# Reading the interface of a minibinder against a Thiomicrospira dehydratase

A phenylalanine on an exposed β-strand sat at the heart of this site on 4a-hydroxytetrahydrobiopterin dehydratase from Thiomicrospira. The starting 69-residue minibinder reached it twice, pairing its first strand with the target's strand and laying its second helix against the ring and a neighboring target helix.

Target sequence: MSGSWRENKNSTTLEAKFLFENYTALRDFLDEVAIVTETANLYPNISFGRDFASLIIYAAGDNLSAAEYKLAEDIQCKYQK

Starting binder: GSPFLRRLRRLLRRARPTPRSVFIVFFENPDYVEVRAGKRRFRFPWSETADVLPAGILAFALSYYEALQ

Structure prediction before any mutation:
């Protein structure tokens, strides 16, 4: 998934990196991510700098479930290009 | 170089916008969540008030990053 989520071989993580033209776009995205993750009650590891954000969603159980895939999609929908 | 010059260079580097990354680690330790920024670590206990939430910790991380710019 380009600019989108990649699943590891063991089906235990989803990882994505998002790029932004400027910090304002990054900040707006991460503000939306905060809302989405609270709603889902799933907590990705998050890395960011001036123009990027990298997120890793970990499976809560043994393997990724519908909840983790939905979180990835909901986060993706907040990314504005 | 002198210790003063090394310290001055460090201060000037910290005053510039630099591409520093911040990691928010929502794992695993039952006692805290950790924010890592360079060599700094900030730990937030999972307190009985419960609401050191992703939003609050992310807001801290963003605010800290912005202060370094």
């Amino acid at each position: 998934m380009s600019g989108s989520w990649r699943e590891n071989k063991n089906s235990t993580t989803l990882e994505a990196k998002f790029l932004f033209e400027n910090y304002t776009a990054l900040r707006d995205f991460l503000d939306e991510v905060a809302i989405v993750t609270e709603t889902a009650n799933l907590y990705p590891n998050i890395s960011f700098g001036r123009d990027f954000a990298s997120l890793i969603i970990y499976a809560a159980g043994d393997n990724l479930s519908a909840a983790e895939y939905k979180l990835a999609e909901d986060i993706q929908c907040k990314y504005q290009k | 170089g002198s210790p003063f010059l090394r310290r001055l260079r460090r201060l000037l580097r910290r005053a510039r916008p630099t591409p520093r990354s911040v990691f928010i680690v929502f794992f695993e330790n039952p006692d805290y969540v950790e924010v890592r920024a360079g060599k700094r670590r900030f730990r937030f206990p999972w307190s009985e008030t419960a609401d050191v939430l992703p939003a609050g910790i992310l807001a801290f991380a963003l605010s800290y990053y912005e202060a370094l710019q």

All structures and binding effects here were computed, and none was tested experimentally. Each mutant was built on, and compared with, the best design so far, called the incumbent.

## 1. Ile24Thr

Binder Ile24, in the first strand, lay against target Ile46 and shared a backbone hydrogen bond with it. In the Ile24Thr mutant, the predicted interaction was greatly strengthened, and the swap was kept.

Thr24 instead touched and hydrogen-bonded to target Ser47. The strand pairing slid by one residue: binder Phe23 replaced Val22 as the backbone partner of target Phe48, and Val22 moved onto target Phe52. Threonine suits a strand while offering a hydroxyl, which probably favored this register opposite a serine.

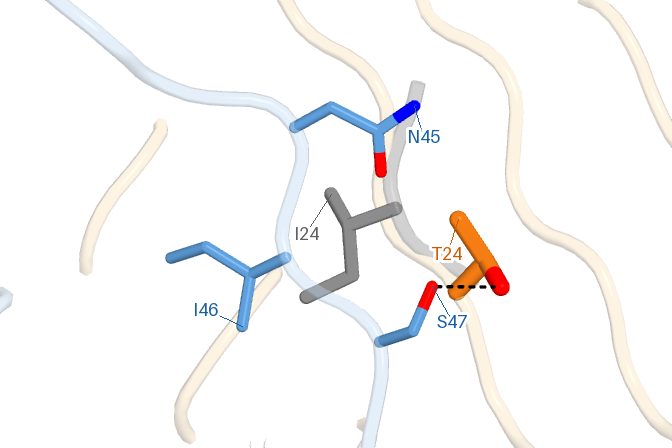
Ile24Thr, with the old side chain gray, the new one orange, and target Asn45, Ile46 and Ser47 blue. Throughout, dashed lines are the polar contacts of just the one model drawn; the description keeps to bonds found in a majority of the models.

## 2. Glu28Ser

Binder Glu28, in the loop after the strand, rested on target Tyr58. Swapping it for serine made the design bind better in the model, and this became the incumbent. Ser28 kept the same contact, so the cause was unclear, though a short polar side chain may have fitted more easily.

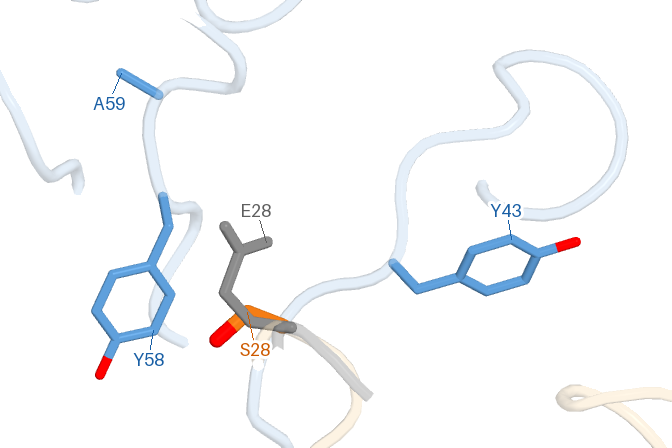
Glu28Ser beside target Tyr43, Tyr58 and Ala59.

## 3. Tyr65Thr and Gln69Trp

Tyr65, on the binder's second helix, nestled among target Tyr23, Phe48, Gly49 and Arg50 and hydrogen-bonded to the Arg50 backbone. The binder's terminal Gln69 only grazed Arg50. The pair's predicted affinity trailed the incumbent's by a wide margin.

Thr65 touched Phe48 and hydrogen-bonded to Tyr23, while Trp69 covered the tyrosine's former patch. A ring on a flexible chain end may have been a poor substitute for one anchored in a helix.

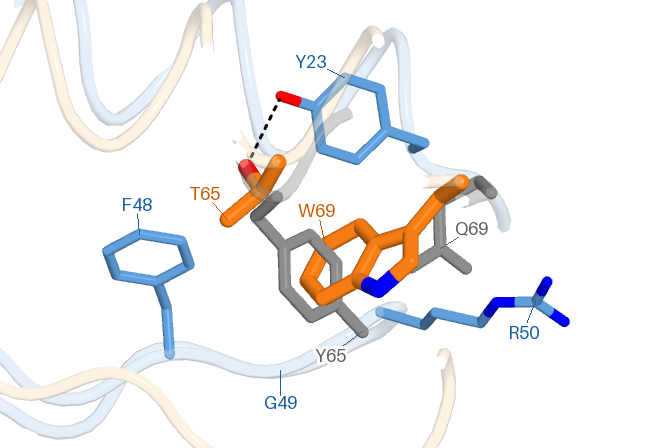
Tyr65Thr and Gln69Trp with target Tyr23, Phe48, Gly49 and Arg50.

## 4. Tyr65Glu

Here binder Tyr65 alone was swapped, putting an acid where its ring had filled that patch. The modeled interaction was weakened, and tyrosine stayed. Glu65 still reached target Tyr23 and Phe48 but lost Gly49 and Arg50, including the backbone hydrogen bond. Partly burying a charge beside aromatic rings was probably costly too.

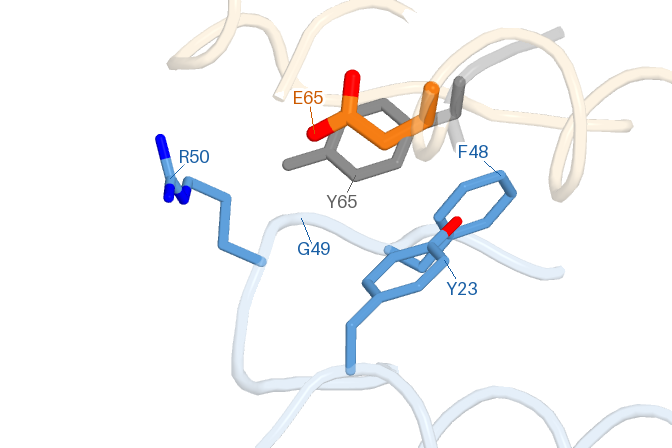
Tyr65Glu among target Tyr23, Phe48, Gly49 and Arg50.

## 5. Val22Glu

Binder Val22, in the loop leading into the strand, leaned on target Phe52. With glutamate there, the design was expected to bind about as well, and the incumbent stood. Glu22 kept Phe52 and added target Ser47, suggesting a position open enough to leave a charge in water.

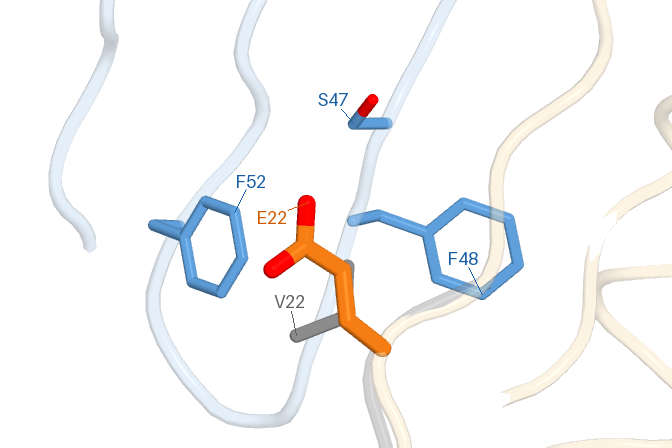
Val22Glu near target Ser47, Phe48 and Phe52.

## 6. Val25Tyr and Pro54Phe

Binder Val25 paired its backbone with target Ile46, and Pro54, at the start of the binder's second helix, sat against target Tyr43. The computed affinity with both swaps fell far below the incumbent's. No reliable bound arrangement emerged. Either new ring could have crowded the interface, and their effects could not be separated.

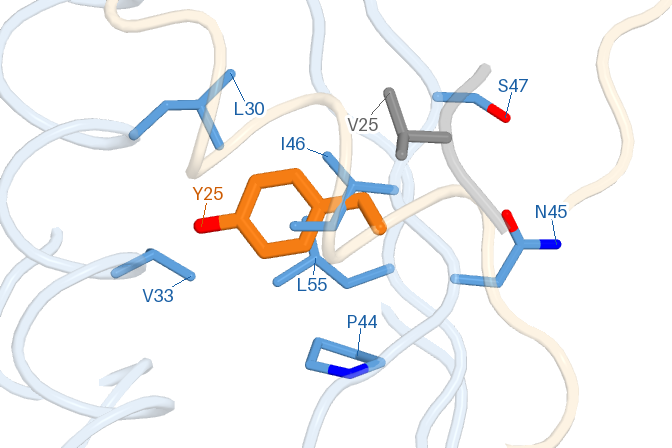
Val25Tyr laid onto the earlier design's pose, with target Leu30, Val33, Pro44, Asn45, Ile46, Ser47 and Leu55.

## 7. Thr24Ile and Gln69His

Binder Thr24 hydrogen-bonded to target Ser47, while Gln69 brushed target Arg50. In this double mutant, the predicted interaction was greatly weakened.

Ile24 still touched Ser47 but had no hydroxyl to bond with it, and His69 made no lasting contact. The first mutant pointed to position 24 as the likelier cause, although the histidine was never tested alone.

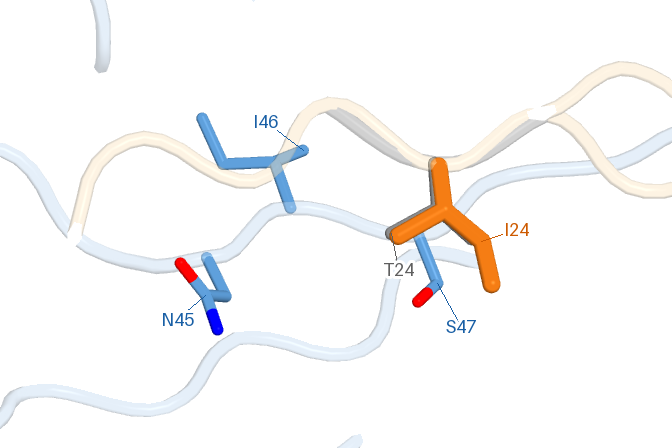
Thr24Ile opposite target Asn45, Ile46 and Ser47.

## 8. Thr18Ser and Val22Leu

Both swaps lay in the loop before the binder's strand, where Thr18 had no consistent partner and Val22 touched target Phe52. Together they left predicted binding about the same, and neither was kept. Ser18 stayed unengaged, while Leu22 spread across target Ser47, Phe48 and Phe52. Extra contact at this edge apparently bought little.

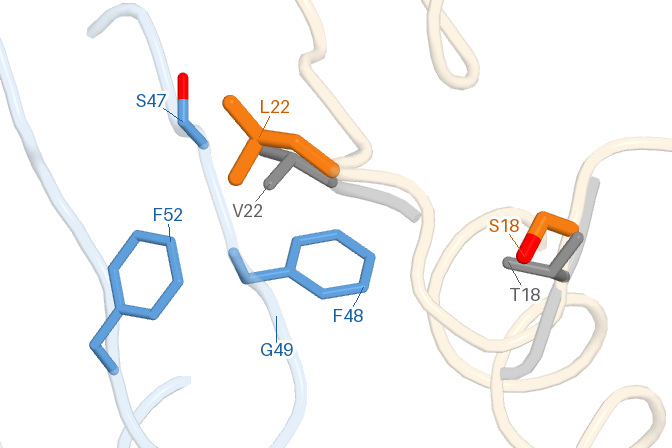
Val22Leu and Thr18Ser with target Ser47, Phe48, Gly49 and Phe52.

## 9. Val25Tyr and Ala61Gln

Binder Val25 was the backbone partner of target Ile46, and Ala61, midway along the binder's second helix, met target Phe48. The mutant's modeled affinity lagged far behind the incumbent's, and it could not be placed on the target with confidence.

Val25Tyr was shared with mutant 6, which made its bulk a suspect. A polar amide beside Phe48 could also have hurt.

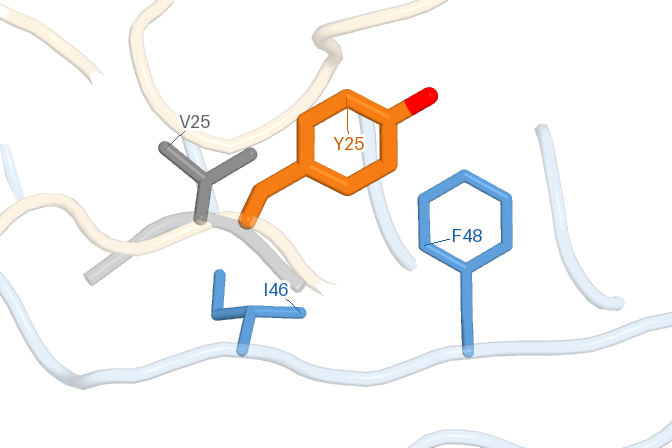
Val25Tyr near target Ile46 and Phe48.

## 10. Pro19Ile

Pro19, in the binder's loop before the strand, made only glancing contact with target Arg50. In the Pro19Ile mutant, the predicted interaction was essentially preserved, and proline stayed. Ile19 was just as peripheral, so neither proline's rigidity nor a greasier side chain seemed to matter much.

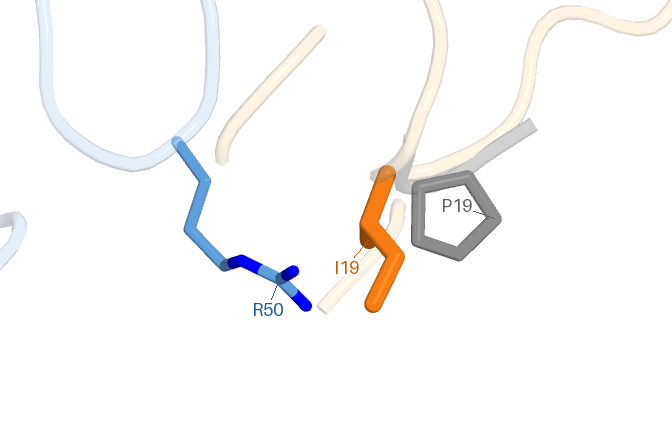
Pro19Ile with target Arg50.

## 11. Val22Ile and Ala59Ser

Binder Val22 rested on target Phe52, and Ala59, in the second helix, scarcely reached target Arg27. The swaps made no appreciable difference to computed binding and were dropped. Ile22 and Ser59 reproduced the old contacts, as might be expected of conservative changes at the rim.

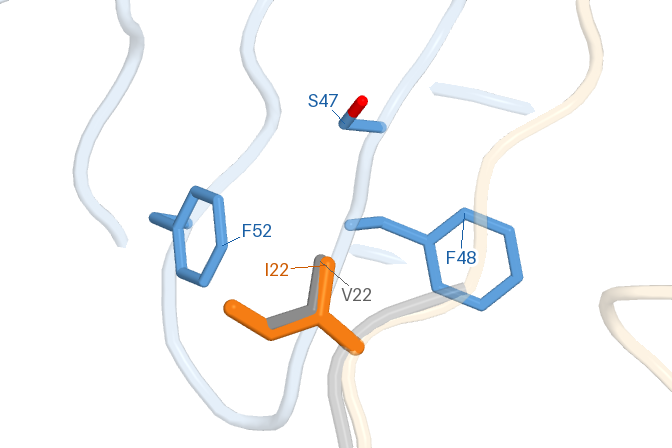
Val22Ile beside target Ser47, Phe48 and Phe52.

## 12. Ser21Ile

Binder Ser21, another loop residue, skimmed target Phe48 and Gly49. The affinity predicted for Ser21Ile fell short of the incumbent's.

Ile21 made equally faint contact, so its own interactions did not explain the loss. Elsewhere, binder Leu53 gained target Glu38, but binder Leu62 lost a backbone hydrogen bond to target Tyr23, and Tyr65 stopped packing against target Arg50. The altered loop may have nudged the helix.

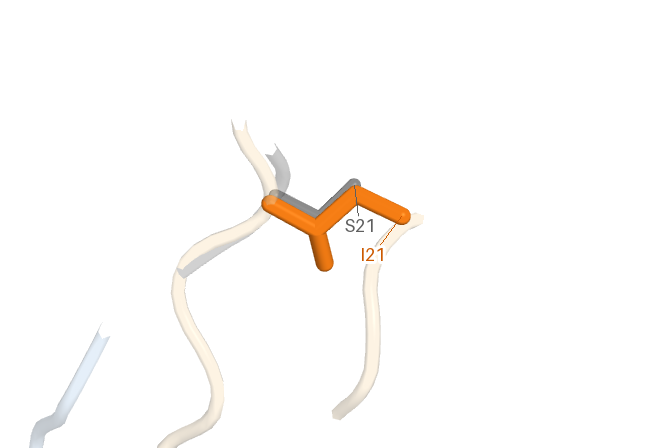
Ser21Ile, with no target residue close enough to be drawn.

## 13. Thr24Leu and Val25Tyr

These neighbors in the binder's strand held target Ser47 and the backbone of target Ile46, respectively. With both swapped, the modeled interaction was much weaker.

The strand slipped back to its starting register, with Leu24 pairing with Ile46 and binder Val22 with target Phe48. Tyr25 hardly reached target Asn45. Losing the hydroxyl and adding bulk could each have disfavored the incumbent's alignment.

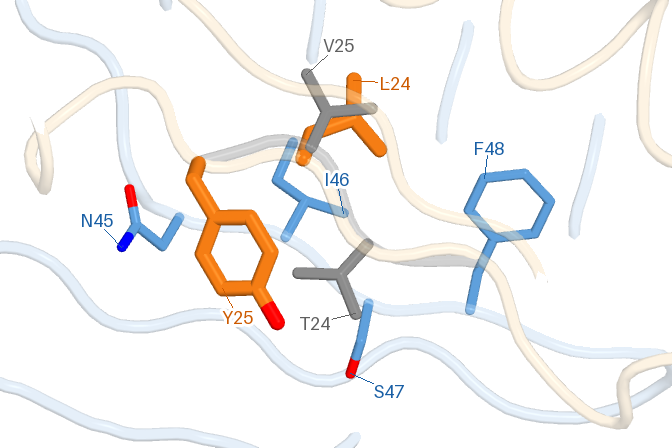
Thr24Leu and Val25Tyr along target Asn45, Ile46, Ser47 and Phe48.

## 14. Thr24Trp and Glu66Ala

Binder Thr24 bonded to target Ser47, while Glu66, late in the second helix, touched target Tyr23 and formed a salt bridge with target Arg27. These swaps made the design bind far worse in the prediction, and no dependable complex was found. Two polar interactions had been removed and a large ring added, any of which might have contributed.

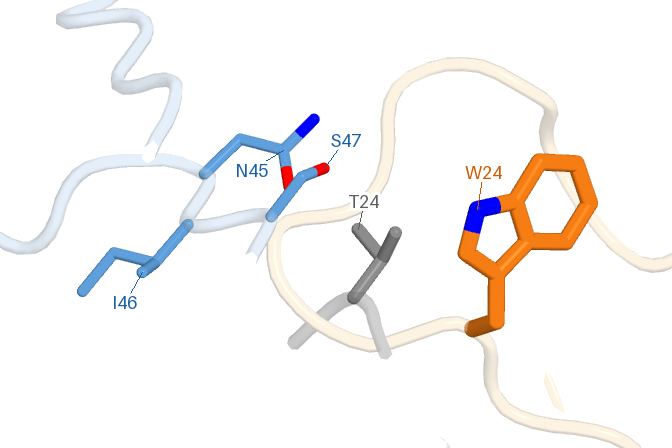
Thr24Trp laid onto the earlier design's pose, with target Asn45, Ile46 and Ser47.

## 15. Phe26Leu and Ala61Leu

Phe26, in the binder's strand, lay on target Asn45, and binder Ala61 met target Phe48. The predicted affinity with two leucines exceeded the incumbent's, and both were carried forward.

Each kept its predecessor's partner, so the contacts did not reveal which helped. Leu61 may have filled more space beside the aromatic ring, or Leu26 may have fitted more comfortably against the asparagine.

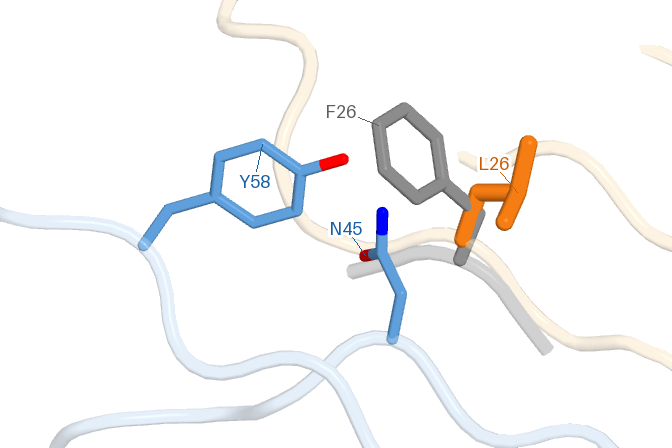
Phe26Leu beside target Asn45 and Tyr58.

## 16. Thr24Ile and Leu62Met

Binder Thr24 still engaged target Ser47. Leu62, on the binder's helix, sat among target Arg27, Leu30 and Phe48, with a backbone hydrogen bond to target Tyr23. In this mutant, the computed interaction was sharply weakened, leaving no trustworthy pose.

The result matched every earlier loss of Thr24, although a more flexible methionine at a central packing position could have added to it.

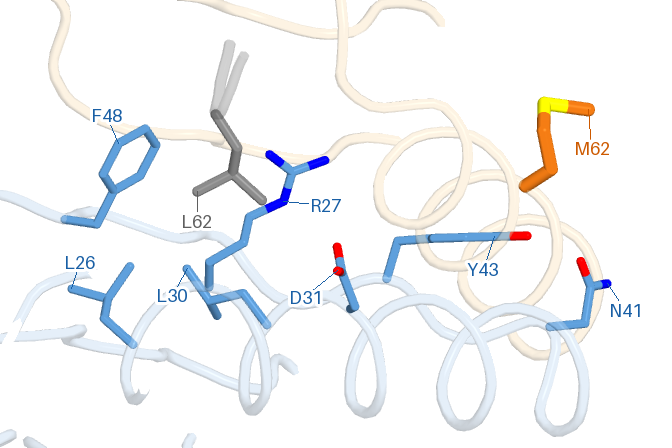
Leu62Met laid onto the earlier design's pose, with target residues including Arg27, Leu30, Asp31 and Phe48.

## 17. Ala59Arg and Tyr65His

On the binder's helix, Ala59 only brushed target Arg27, whereas Tyr65 covered target Tyr23, Phe48, Gly49 and Arg50. The two swaps were predicted to make the design bind better, and it became the incumbent.

Arg59 lay across target Ala34 and formed a salt bridge with target Glu38. His65 gave up Arg50 but kept the other partners and hydrogen-bonded to Tyr23. Nearby, binder Leu58 gained Ala34, while Leu61 lost Phe48. The charge pair, the compact polar ring or both could have accounted for the gain.

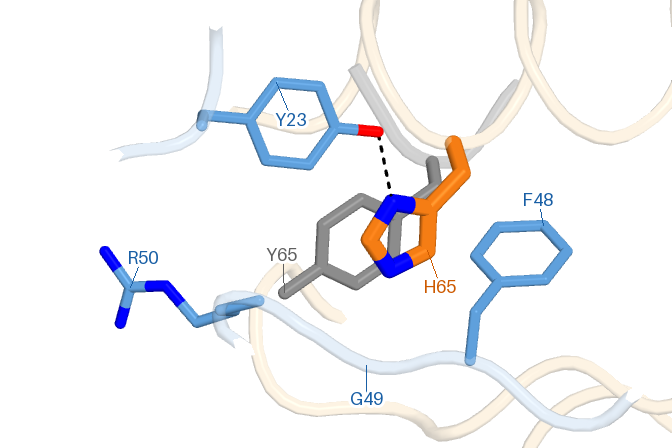
Tyr65His among target Tyr23, Phe48, Gly49 and Arg50.

## 18. Phe23Asn and Val25Glu

Binder Phe23 packed against target Phe48 and paired with its backbone, while Val25 paired with target Ile46. The expected affinity with these polar swaps was far below the incumbent's.

Asn23 moved to target Phe52 and Glu25 to target Ser47. Binder Thr24 and Leu26 took over the backbone pairing, and Thr24 lost its bond to Ser47. The strand had probably slid to avoid burying polar groups where hydrophobic ones had been.

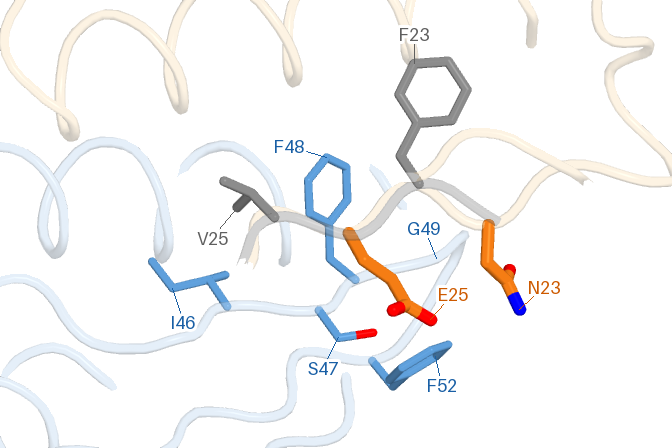
Phe23Asn and Val25Glu, with the old binder laid onto the new pose beside target Ile46, Ser47, Phe48, Gly49 and Phe52.

## What the target wanted from a binder

The best design was mutant 17, carrying Ile24Thr, Phe26Leu, Glu28Ser, Ala59Arg, Ala61Leu and Tyr65His. It was predicted to bind far better than the start, with a confidently modeled interface.

Final binder: GSPFLRRLRRLLRRARPTPRSVFTVLFSNPDYVEVRAGKRRFRFPWSETADVLPAGILRFLLSYHEALQ

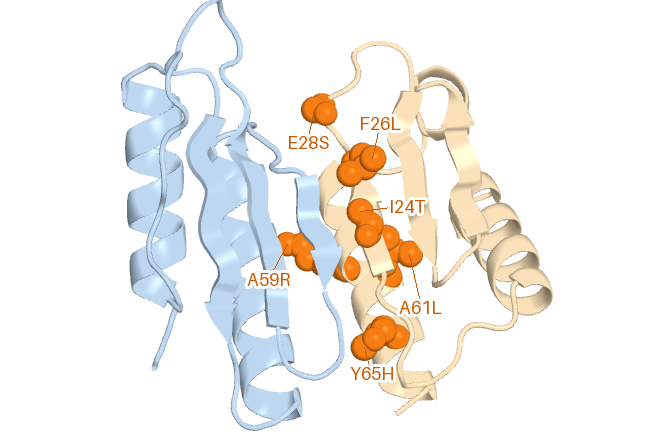
The final complex, with the target pale blue, the binder pale orange, and side chains that differ from the start as orange spheres.

The predictions favored a strand held in one register, with binder Phe23 and Val25 paired to target Phe48 and Ile46, and Thr24 between them bonding to target Ser47. That threonine gave the largest gain traceable to one swap. Just beyond it, they favored a small polar Ser28, which in the final complex touched target Tyr58 and hydrogen-bonded to target Asn45.

On the binder's helix, the favored design set Leu58 and Leu62 against hydrophobic target surface and an uncharged aromatic ring at position 65 against target Tyr23 and Phe48. Binder Arg59 and Glu66 met the opposite charges of target Glu38 and Arg27. Arg59 and His65 were supported only as a pair, as were Leu26 and Leu61.

Binder positions 18, 19 and 22 tolerated the swaps tried without benefit. The predictions argued against isoleucine at 21 and an acid at 65 and, on the evidence of combined swaps, against replacing Thr24 with a hydrophobic residue, putting tyrosine at 25, or making 23 and 25 polar together.